The target was chemotaxis protein CheZ from Ignavibacteriales.

Target sequence: MNSEAVMTRLFDKLNDLKSIFLYSEKLIPVIQSLIDFMRDTIPLLENINHSITDSAAKIPKVSHQINNVTNATELATNEILDLVDKMLNETQHSESMLERLLELEQEKAELIREVAMESNSPRAAELLQKYDEKYDNTARLEVILGVVKNIKEYANNITISLQVQDITAQQLAAVNHLIDSVQKKLGSLIHDIEKTQLKSADDLHIPFEESMTFDPNARYQNGFSSQQMVDDVMSKKISPTTQEEIDKLFHKE

Starting minibinder sequence: SDEDEAEERRLYRIFRAFQRQFGISDSQIQIRFRILFLLFRFQGGRTMDDFRDYLRREMYRMAQ

Modelled complex:
Amino acid sequence: MNSEAVMTRLFDKLNDLKSIFLYSEKLIPVIQSLIDFMRDTIPLLENINHSITDSAAKIPKVSHQINNVTNATELATNEILDLVDKMLNETQHSESMLERLLELEQEKAELIREVAMESNSPRAAELLQKYDEKYDNTARLEVILGVVKNIKEYANNITISLQVQDITAQQLAAVNHLIDSVQKKLGSLIHDIEKTQLKSADDLHIPFEESMTFDPNARYQNGFSSQQMVDDVMSKKISPTTQEEIDKLFHKE
Amino acid sequence: SDEDEAEERRLYRIFRAFQRQFGISDSQIQIRFRILFLLFRFQGGRTMDDFRDYLRREMYRMAQ
């Protein structure tokens, strides 16, 4: 934005220099210093190019290692999901049986109480008390039912944790796609540099894009719920037409 | 049942078509679908019709 003003000033100074050149040898050293500064910059550009070339050569190894981790993670996740599915089925079955047993135990206690009251004797009251103290399993069944419900909740929490871990795997896959794109750009740049170097070593020009710099500390939302974090990562952009596309998928099958 | 399995496969194909638009691998799509089905069942979900509605809502959320 200020580059036009800087360029205009530069052109004006160059014109002044041209007119002064005929009269002053003191300006020659200034011009030589500028040339020497530009010449000293070339080795820095070559070091940057060498660093880019070294990074491009390492990218296939990193991509391969990420694929290996992703495959192993997917296999382990499927095994855990098999176990969680079994836990859900077994806890639901156990919960149903325990709920039925609790109902039956409560019905049994009520029948025994009715018999004792109908008999209306000290012996019947004594036997009822013995039942209540020793043989009534209502409290024991309630404790066991609570344990089964807790195990079911633990399995649910494992499933939520796997959903969060899936976001991490998606982030790794996105990093792989970015690495692949960088590798293609670097490969193209290296090819162009090799062609240019065969023709002229002094005309090396590499467009440097500041947008290729990652901000590893860009705002990420630690401290939010796992479900909100899953939703944020899986969302890209909100669009009214996206809902229509989803509805079309359900219509088409 | 056979009808439930057929509907599950249909819903999977719908979800896969959606997720493929974001470049998600088929193996990862299968894992995501299994997770969503288990979360639905943990919340007390029982029928494939209810799962269809659940999946539609989850896909809307993902698209936001």
């Amino acid at each position: 934005m200020n580059s036009e003003a800087v360029m205009t000033r530069l052109f004006d100074k160059l014109n002044d220099l041209k007119s002064i050149f005929l009269y002053s040898e003191k300006l020659i050293p200034v011009i030589q210093s500028l040339i020497d500064f530009m010449r000293d910059t070339i080795p820095l550009l070559e070091n940057i190019n060498h660093s880019i070339t070294d990074s491009a050569a390492k990218i296939p190894k990193v991509s391969h290692q990420i694929n290996n981790v992703t495959n192993a993670t997917e296999l382990a996740t499927n095994e855990i999901l098999d176990l969680v599915d079994k836990m859900l089925n077994e806890t639901q079955h156990s919960e149903s049986m325990l709920e039925r047993l609790l109902e039956l135990e409560q019905e049994k206690a009520e029948l025994i109480r009715e018999v004792a009251m109908e008999s209306n004797s000290p012996r019947a009251a004594e036997l009822l008390q013995k039942y209540d103290e020793k043989y009534d399993n209502t409290a024991r069944l309630e404790v066991i039912l609570g344990v089964v419900k807790n195990i079911k909740e633990y399995a649910n929490n494992i499933t939520i944790s796997l959903q969060v871990q899936d976001i991490t795997a998606q982030q790794l896959a996105a990093v792989n796609h970015l690495i692949d794109s960088v590798q293609k750009k670097l490969g193209s740049l290296i090819h162009d540099i090799e062609k240019t170097q065969l023709k002229s070593a002094d005309d090396l020009h590499i467009p440097f894009e500041e947008s290729m710099t990652f901000d590893p500390n860009a705002r990420y939302q630690n401290g939010f719920s796992s479900q909100q974090m899953v939703d944020d990562v899986m969302s890209k952009k909100i669009s009214p037409t996206t809902q229509e596309e989803i509805d079309k998928l359900f219509h088409k099958e | 049942s056979d009808e439930d399995e057929a509907e599950e496969r249909r819903l999977y194909r719908i979800f896969r078509a959606f997720q493929r638009q974001f470049g998600i691998s088929d193996s990862q799509i299968q894992i995501r679908f299994r997770i969503l089905f288990l979360l639905f069942r943990f919340q007390g979900g029982r029928t494939m019709d209810d799962f269809r509605d659940y999946l539609r809502r989850e896909m809307y959320r993902m698209a936001q």

Nothing here was measured at the bench: every structure and every effect on binding came from a computational prediction.

## Candidate 1: positions 18, 24 and 39

The first candidate combined p.Phe18Leu, p.Ile24Met and p.Leu39Phe. Phe18, in the binder's first helix, had rested on the target's Ile246, the loop residue Ile24 on Gln170, and Leu39, in the second helix, on Thr159.

Predicted affinity was essentially unchanged, and the starting design remained the running best. Leu18 shifted to the target's Pro240, Leu249 and Phe250, Met24 only grazed Asp166, and Phe39 added Ile160 and Gln163. The binder's Gln28 lost its hydrogen bond to Asp166, so gains and losses may have cancelled.

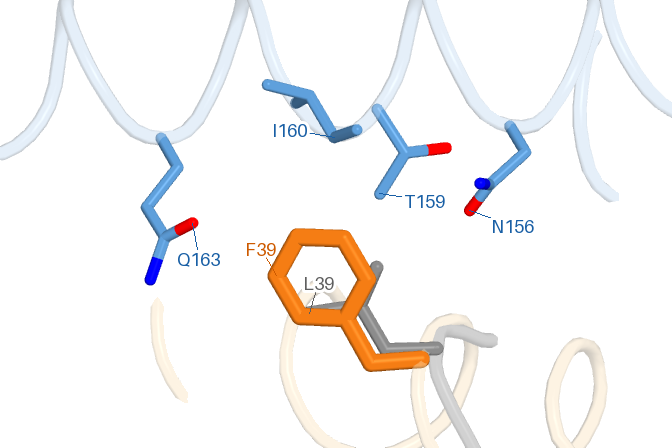
The p.Leu39Phe change beside Thr159, Ile160 and Gln163, with the old side chain gray, the new one orange and target residues blue. Here and below, any dashes link polar atoms that lie close in one sampled model; some don't hold up in repeat predictions, and the text doesn't count them.

## Candidate 2: positions 22, 34 and 52

Next came p.Phe22His, p.Arg34Glu and p.Arg52Trp. The binder's Phe22 had no lasting target contact. Arg34, in the second helix, had hydrogen-bonded to the target's Asn78, lain against Leu81 and formed a salt bridge with Asp82. Arg52, in the third, had leaned on Phe250.

The trio was expected to reduce affinity sharply, and the binder could not be placed reliably. A glutamate facing Asp82 would turn attraction into repulsion, although the other changes could have contributed.

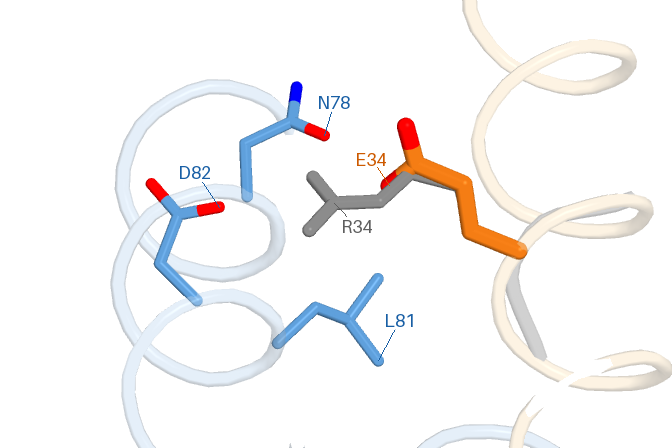
The p.Arg34Glu change, overlaid on the earlier pose near the target's Asn78, Leu81 and Asp82.

## Candidate 3: position 8

On its own, p.Glu8Lys reversed a charge in the binder's first helix, where Glu8 had made no persistent contact with the target.

This change was expected to enhance affinity greatly, and it became part of the running best. Lys8 also stayed clear of the target, while the distant binder residue Arg41 gained a hydrogen bond to Gln92. The contacts did not explain so large an effect. A more positive binder may have suited this acidic target surface.

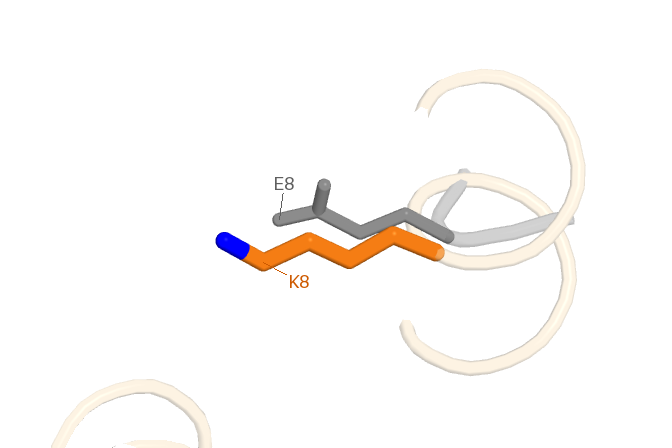
The p.Glu8Lys change, with no target residue close enough to draw.

## Candidate 4: position 31

With p.Ile31Asn, a polar side chain replaced a second-helix isoleucine that had sat against the target's Glu74 and Thr77.

A reduction in affinity was expected, so Ile31 stayed. Asn31 hydrogen-bonded to the backbone of Glu74 and touched Thr77 and Leu81. Other hydrogen bonds were reshuffled, with the binder's Ser27 losing Glu74 and Arg41 losing Asn89. The new bonds probably failed to repay the cost of burying an amide in place of a hydrocarbon.

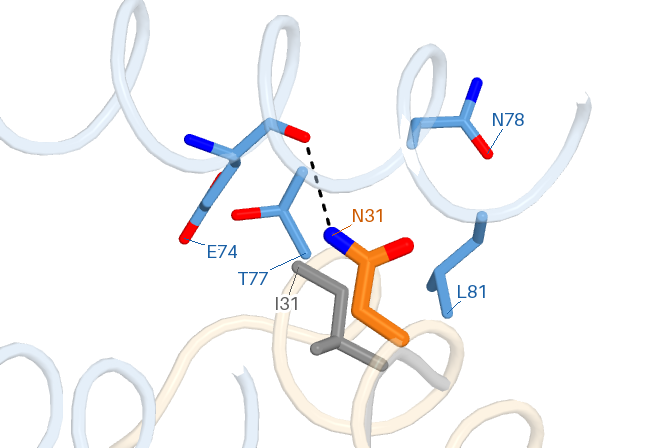
The p.Ile31Asn change among the target's Glu74, Thr77, Asn78 and Leu81.

## Candidate 5: positions 28, 31 and 32

The changes p.Gln28Leu, p.Ile31Glu and p.Arg32Val clustered in the binder's second helix. Gln28 had hydrogen-bonded to the target's Asp166, Arg32 had formed a salt bridge with it, and Ile31 had touched Glu74 and Thr77.

Expected affinity fell steeply, and no dependable complex emerged. Leucine and valine side chains could not satisfy Asp166, and Glu31 would bring negative charge near Glu74. Either problem might have been responsible.

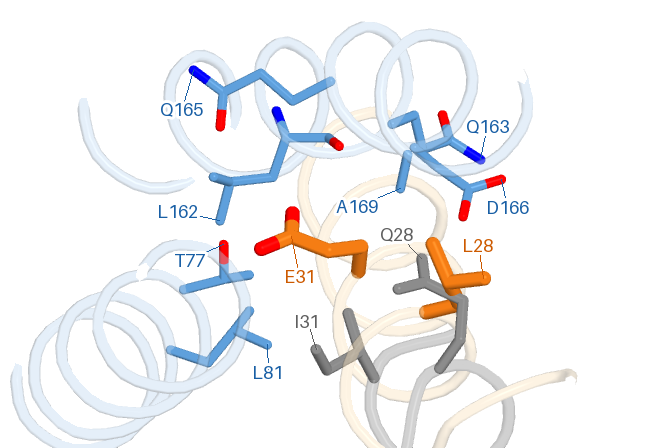
The p.Ile31Glu and p.Gln28Leu changes, overlaid on the earlier pose near the target's Thr77, Leu81 and Asp166.

## Candidate 6: positions 11, 18 and 35

This candidate carried p.Leu11Ala, p.Phe18Ile and p.Ile35Pro. In the binder's first helix, Leu11 had met the target's Phe250 and Phe18 had met Ile246. Ile35, midway along the second, had nestled against Leu81, Leu162 and Gln163.

Together they were expected to reduce affinity severely, and the binding mode became uncertain. Proline lacks the backbone hydrogen a helix needs, making it a natural suspect, though the smaller side chains at 11 and 18 also removed hydrophobic surface.

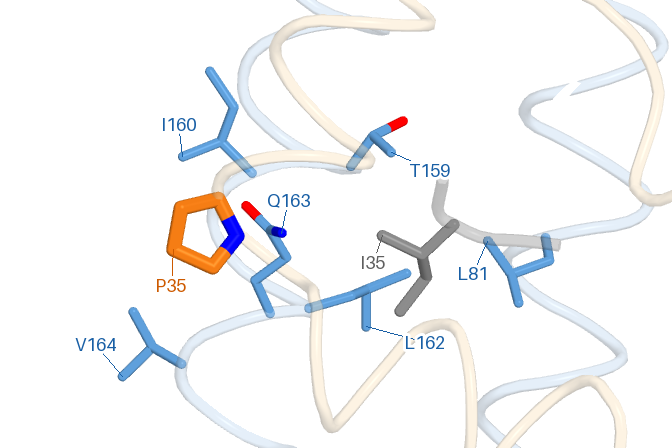
The p.Ile35Pro change, overlaid on the earlier pose near the target's Leu81, Leu162 and Gln163.

## Candidate 7: positions 22, 35 and 41

Here the changes were p.Phe22Ile, p.Ile35Met and p.Arg41Asn. The binder's Phe22 had no regular partner, and Ile35 had touched the target's Leu81, Leu162 and Gln163. Arg41, late in the second helix, had lain across Leu88 and hydrogen-bonded to Asn89 and Gln92.

The set was expected to reduce affinity substantially. Ile22 found no partner either, and Met35 kept the isoleucine's neighbors. Asn41 still touched Leu88 but lost the hydrogen bonds, presumably because it was too short. That was the clearest loss, though it was not tested alone.

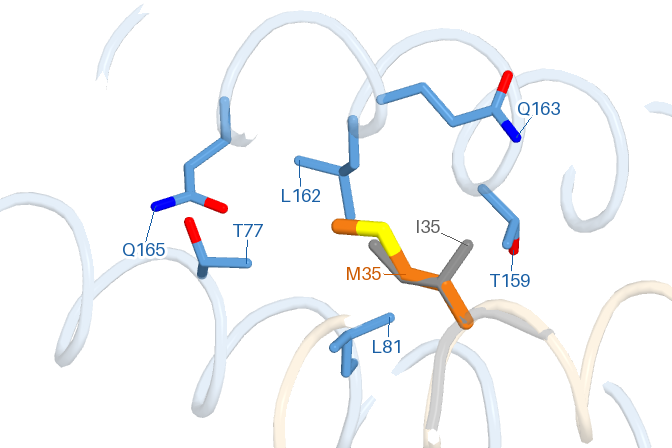
The p.Ile35Met change beside the target's Leu81, Leu162 and Gln163.

## Candidate 8: position 21

The single change p.Gln21Ala shortened a first-helix side chain that had only brushed the target's Glu245.

Affinity was expected to stay about level, and the change was not kept. Ala21 touched the target's Ser239 and hydrogen-bonded to it through the binder's backbone, while Phe18 gained Pro240 and Leu249. The binder's Ala63 lost touch with Thr242. The smaller residue apparently let the target's loop approach, without a net benefit.

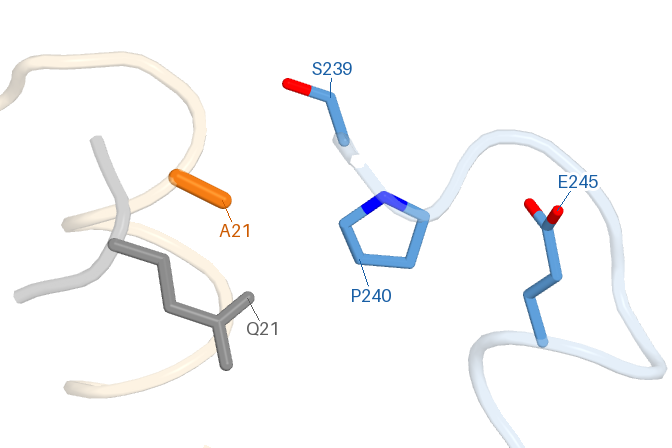
The p.Gln21Ala change near the target's Ser239, Pro240 and Glu245.

## Candidate 9: positions 10, 42 and 46

The next set was p.Arg10Glu, p.Phe42Trp and p.Arg46Met. The binder's Arg10 had lain against the target's Glu253, and Phe42 had filled a site formed by Val84, Leu88, Lys152, Ala155 and Asn156. Arg46, in a loop, had no consistent contact.

A large drop in affinity was expected, with no trustworthy placement of the binder. Tryptophan may have overfilled the site, and losing both arginines while adding a glutamate may have made the binder less suited to an acidic partner.

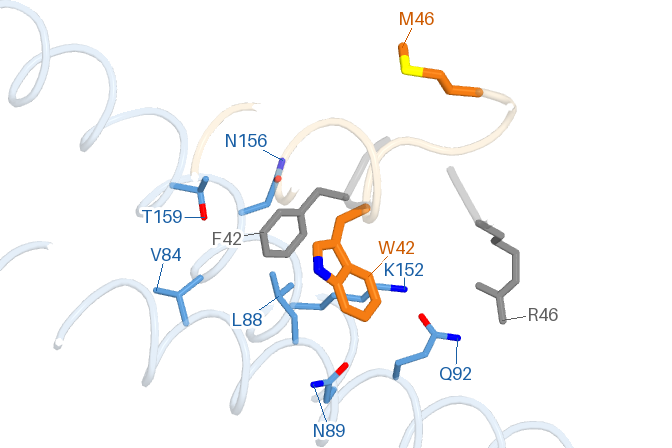
The p.Phe42Trp and p.Arg46Met changes, with target residues including Val84, Leu88, Lys152 and Asn156.

## Candidate 10: position 34

In p.Arg34Leu, leucine replaced the binder arginine that had engaged the target's Asn78, Leu81 and Asp82.

This alone was expected to reduce affinity drastically, leaving the complex poorly defined. Leucine could in principle cover Leu81, but could neither hydrogen-bond to Asn78 nor pair with Asp82. Those polar interactions therefore looked central, consistent with the glutamate result in candidate 2.

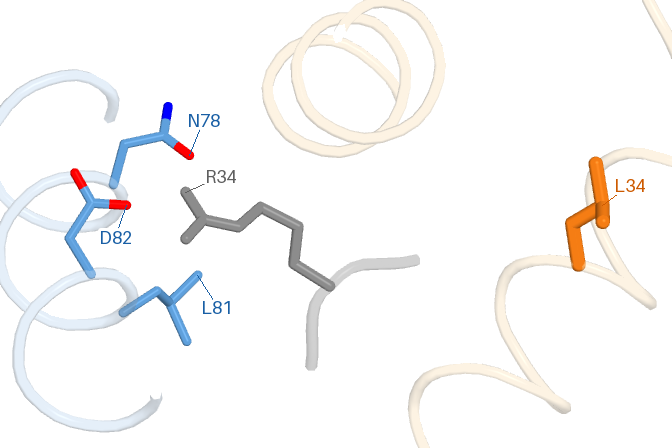
The p.Arg34Leu change, overlaid on the earlier pose near the target's Asn78, Leu81 and Asp82.

## Candidate 11: position 38

The change p.Leu38Gly removed a second-helix side chain that had rested against the target's Asp85.

It was expected to reduce affinity, and Leu38 was retained. Gly38 made no lasting contact, although the binder's Arg34 gained a salt bridge with Asp85. Glycine probably left a gap at the interface and loosened the helix.

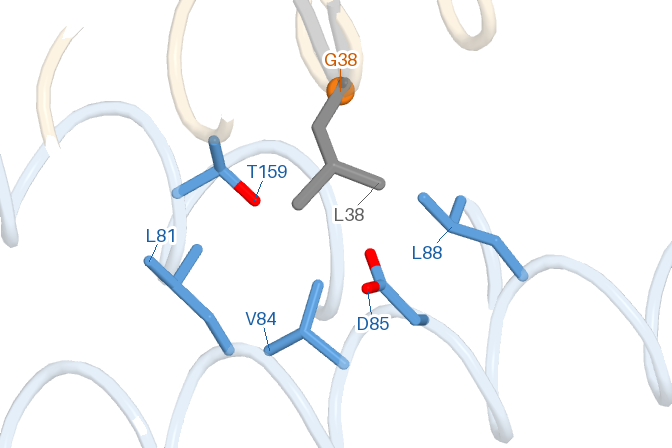
The p.Leu38Gly change near the target's Leu81, Val84, Asp85 and Thr159.

## Candidate 12: positions 18, 27 and 32

This candidate joined p.Phe18Tyr, p.Ser27Phe and p.Arg32Gln. The binder's Phe18 had touched the target's Ile246, Ser27 had hydrogen-bonded to Glu74, and Arg32 had paired with Asp166.

Expected affinity was much reduced. Tyr18 reached Ile246 and Leu249, Phe27 lay against Glu74 and Leu75, and Gln32 hydrogen-bonded to Gln170. The new contacts plausibly could not replace the lost bonds to the target's carboxylates, but the individual effects were not separated.

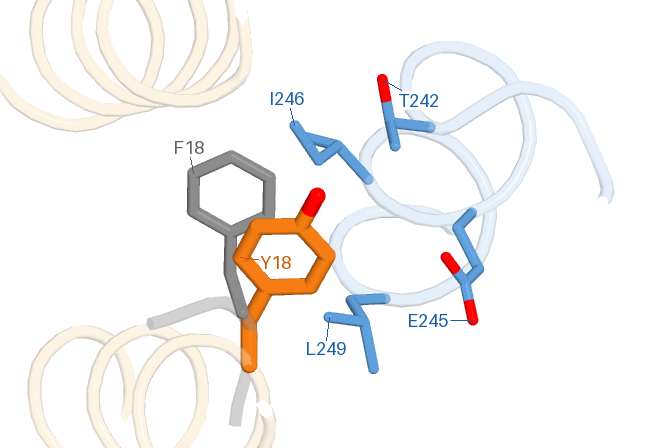
The p.Phe18Tyr change near the target's Glu245, Ile246 and Leu249.

## Candidate 13: positions 27, 52 and 56

The changes p.Ser27Ile, p.Arg52Lys and p.Arg56Val spanned the binder's second and third helices. Ser27 had hydrogen-bonded to the target's Glu74, while both arginines had leaned on Phe250.

The combination was expected to reduce affinity heavily and gave no credible binding arrangement. As in candidate 12, position 27 lost its hydroxyl. Shorter side chains may also have left Phe250 less well covered.

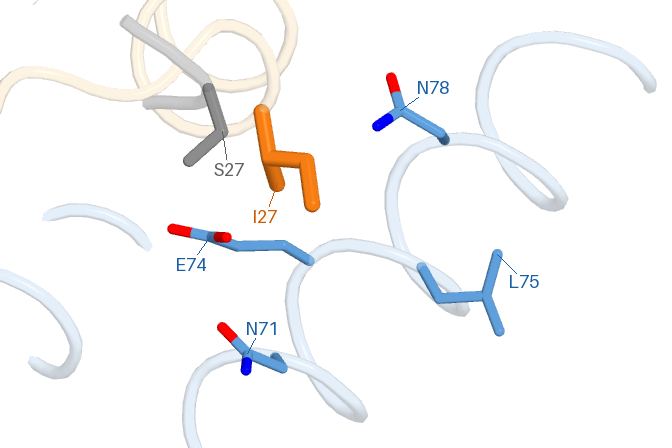
The p.Ser27Ile change, overlaid on the earlier pose near the target's Glu74, Leu75 and Asn78.

## Candidate 14: position 60

In the binder's third helix, p.Tyr60Arg replaced a tyrosine that had touched the target's Gln243 and Ile246 and hydrogen-bonded to Asp247.

No real shift in affinity was expected, so the running best kept Tyr60. Arg60 formed a salt bridge with Asp247 but gave up the other contacts, apparently an even trade.

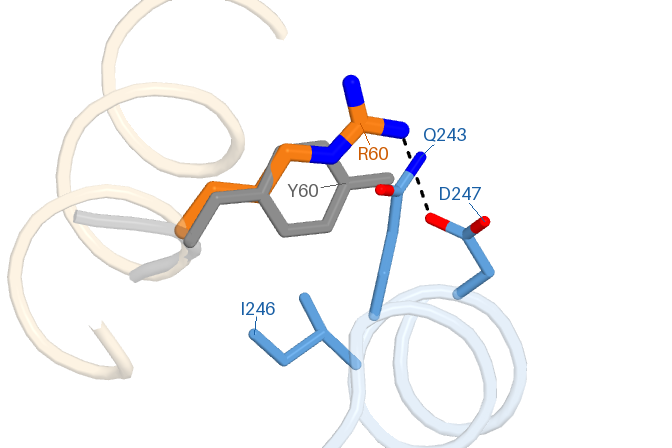
The p.Tyr60Arg change beside the target's Gln243, Ile246 and Asp247.

## Candidate 15: positions 17, 21 and 22

The changes p.Ala17Ile, p.Gln21Ala and p.Phe22Arg all lay in the binder's first helix. Ala17 had only skimmed the target's Leu249 and Gln21 its Glu245, while Phe22 had no stable contact.

Together they were expected to enhance affinity, and all were carried forward. Ile17 settled against Leu249, Ala21 met Ser239, and Arg22 lightly touched Ser239 and Pro240. Since p.Gln21Ala alone had been neutral, the gain probably depended on the larger hydrophobic residue at 17, the charge at 22, or their interplay with Ala21.

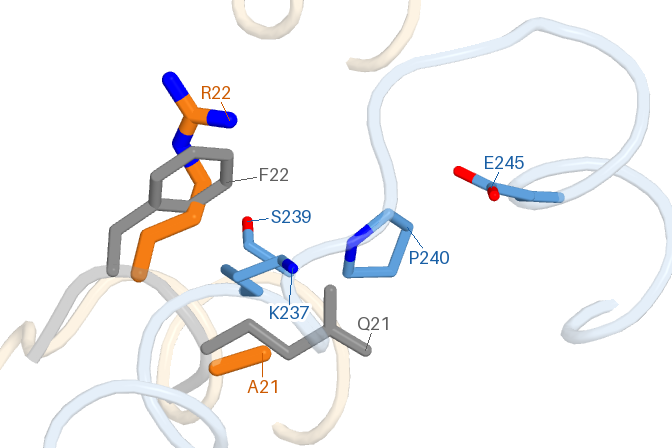
The p.Phe22Arg and p.Gln21Ala changes near the target's Lys237, Ser239, Pro240 and Glu245.

## What the predictions favored

The best design overall was candidate 15, carrying p.Glu8Lys, p.Ala17Ile, p.Gln21Ala and p.Phe22Arg. It had a confidently modelled interface and was expected to enhance affinity greatly over the start.

Final sequence: SDEDEAEKRRLYRIFRIFQRARGISDSQIQIRFRILFLLFRFQGGRTMDDFRDYLRREMYRMAQ

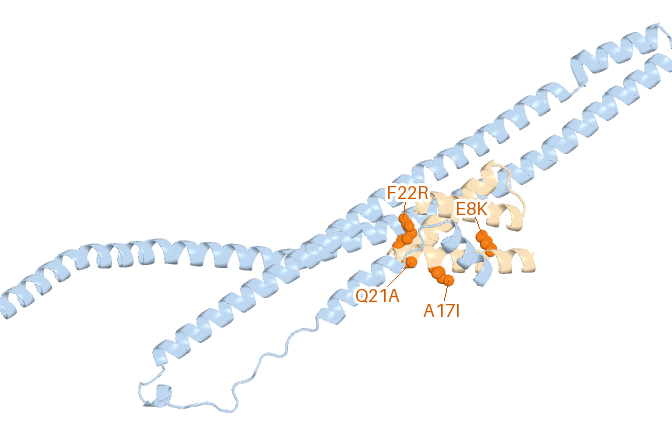
The whole final complex, with the target pale blue, the binder pale orange and the changed side chains as orange spheres.

The predictions favored a second helix that mixed hydrophobic and polar contacts. Binder residues Ile31, Ile35, Leu38 and Phe42 covered the target surface around Thr77, Leu81, Val84, Leu88 and Leu162. Arg34, the most clearly supported polar residue, engaged Asn78 and Asp82. Evidence from combined changes also favored keeping Ser27 for Glu74, Gln28 and Arg32 for Asp166, and Arg41 for Asn89 and Gln92.

The target's Ile246, Leu249 and Phe250 formed another patch, covered by the binder's hydrophobic Leu11, Ile14, Ile17, Phe18 and Met59 and flanked by Arg52 and Arg56. Position 60 accepted tyrosine or arginine opposite Asp247, and lysine was preferred to glutamate at position 8.

The predictions argued against losing Arg34, placing a polar residue at 31 or glycine at 38. Less directly, they discouraged proline in the second helix, new acidic residues, and trading bonds to the target's carboxylates for hydrophobic bulk.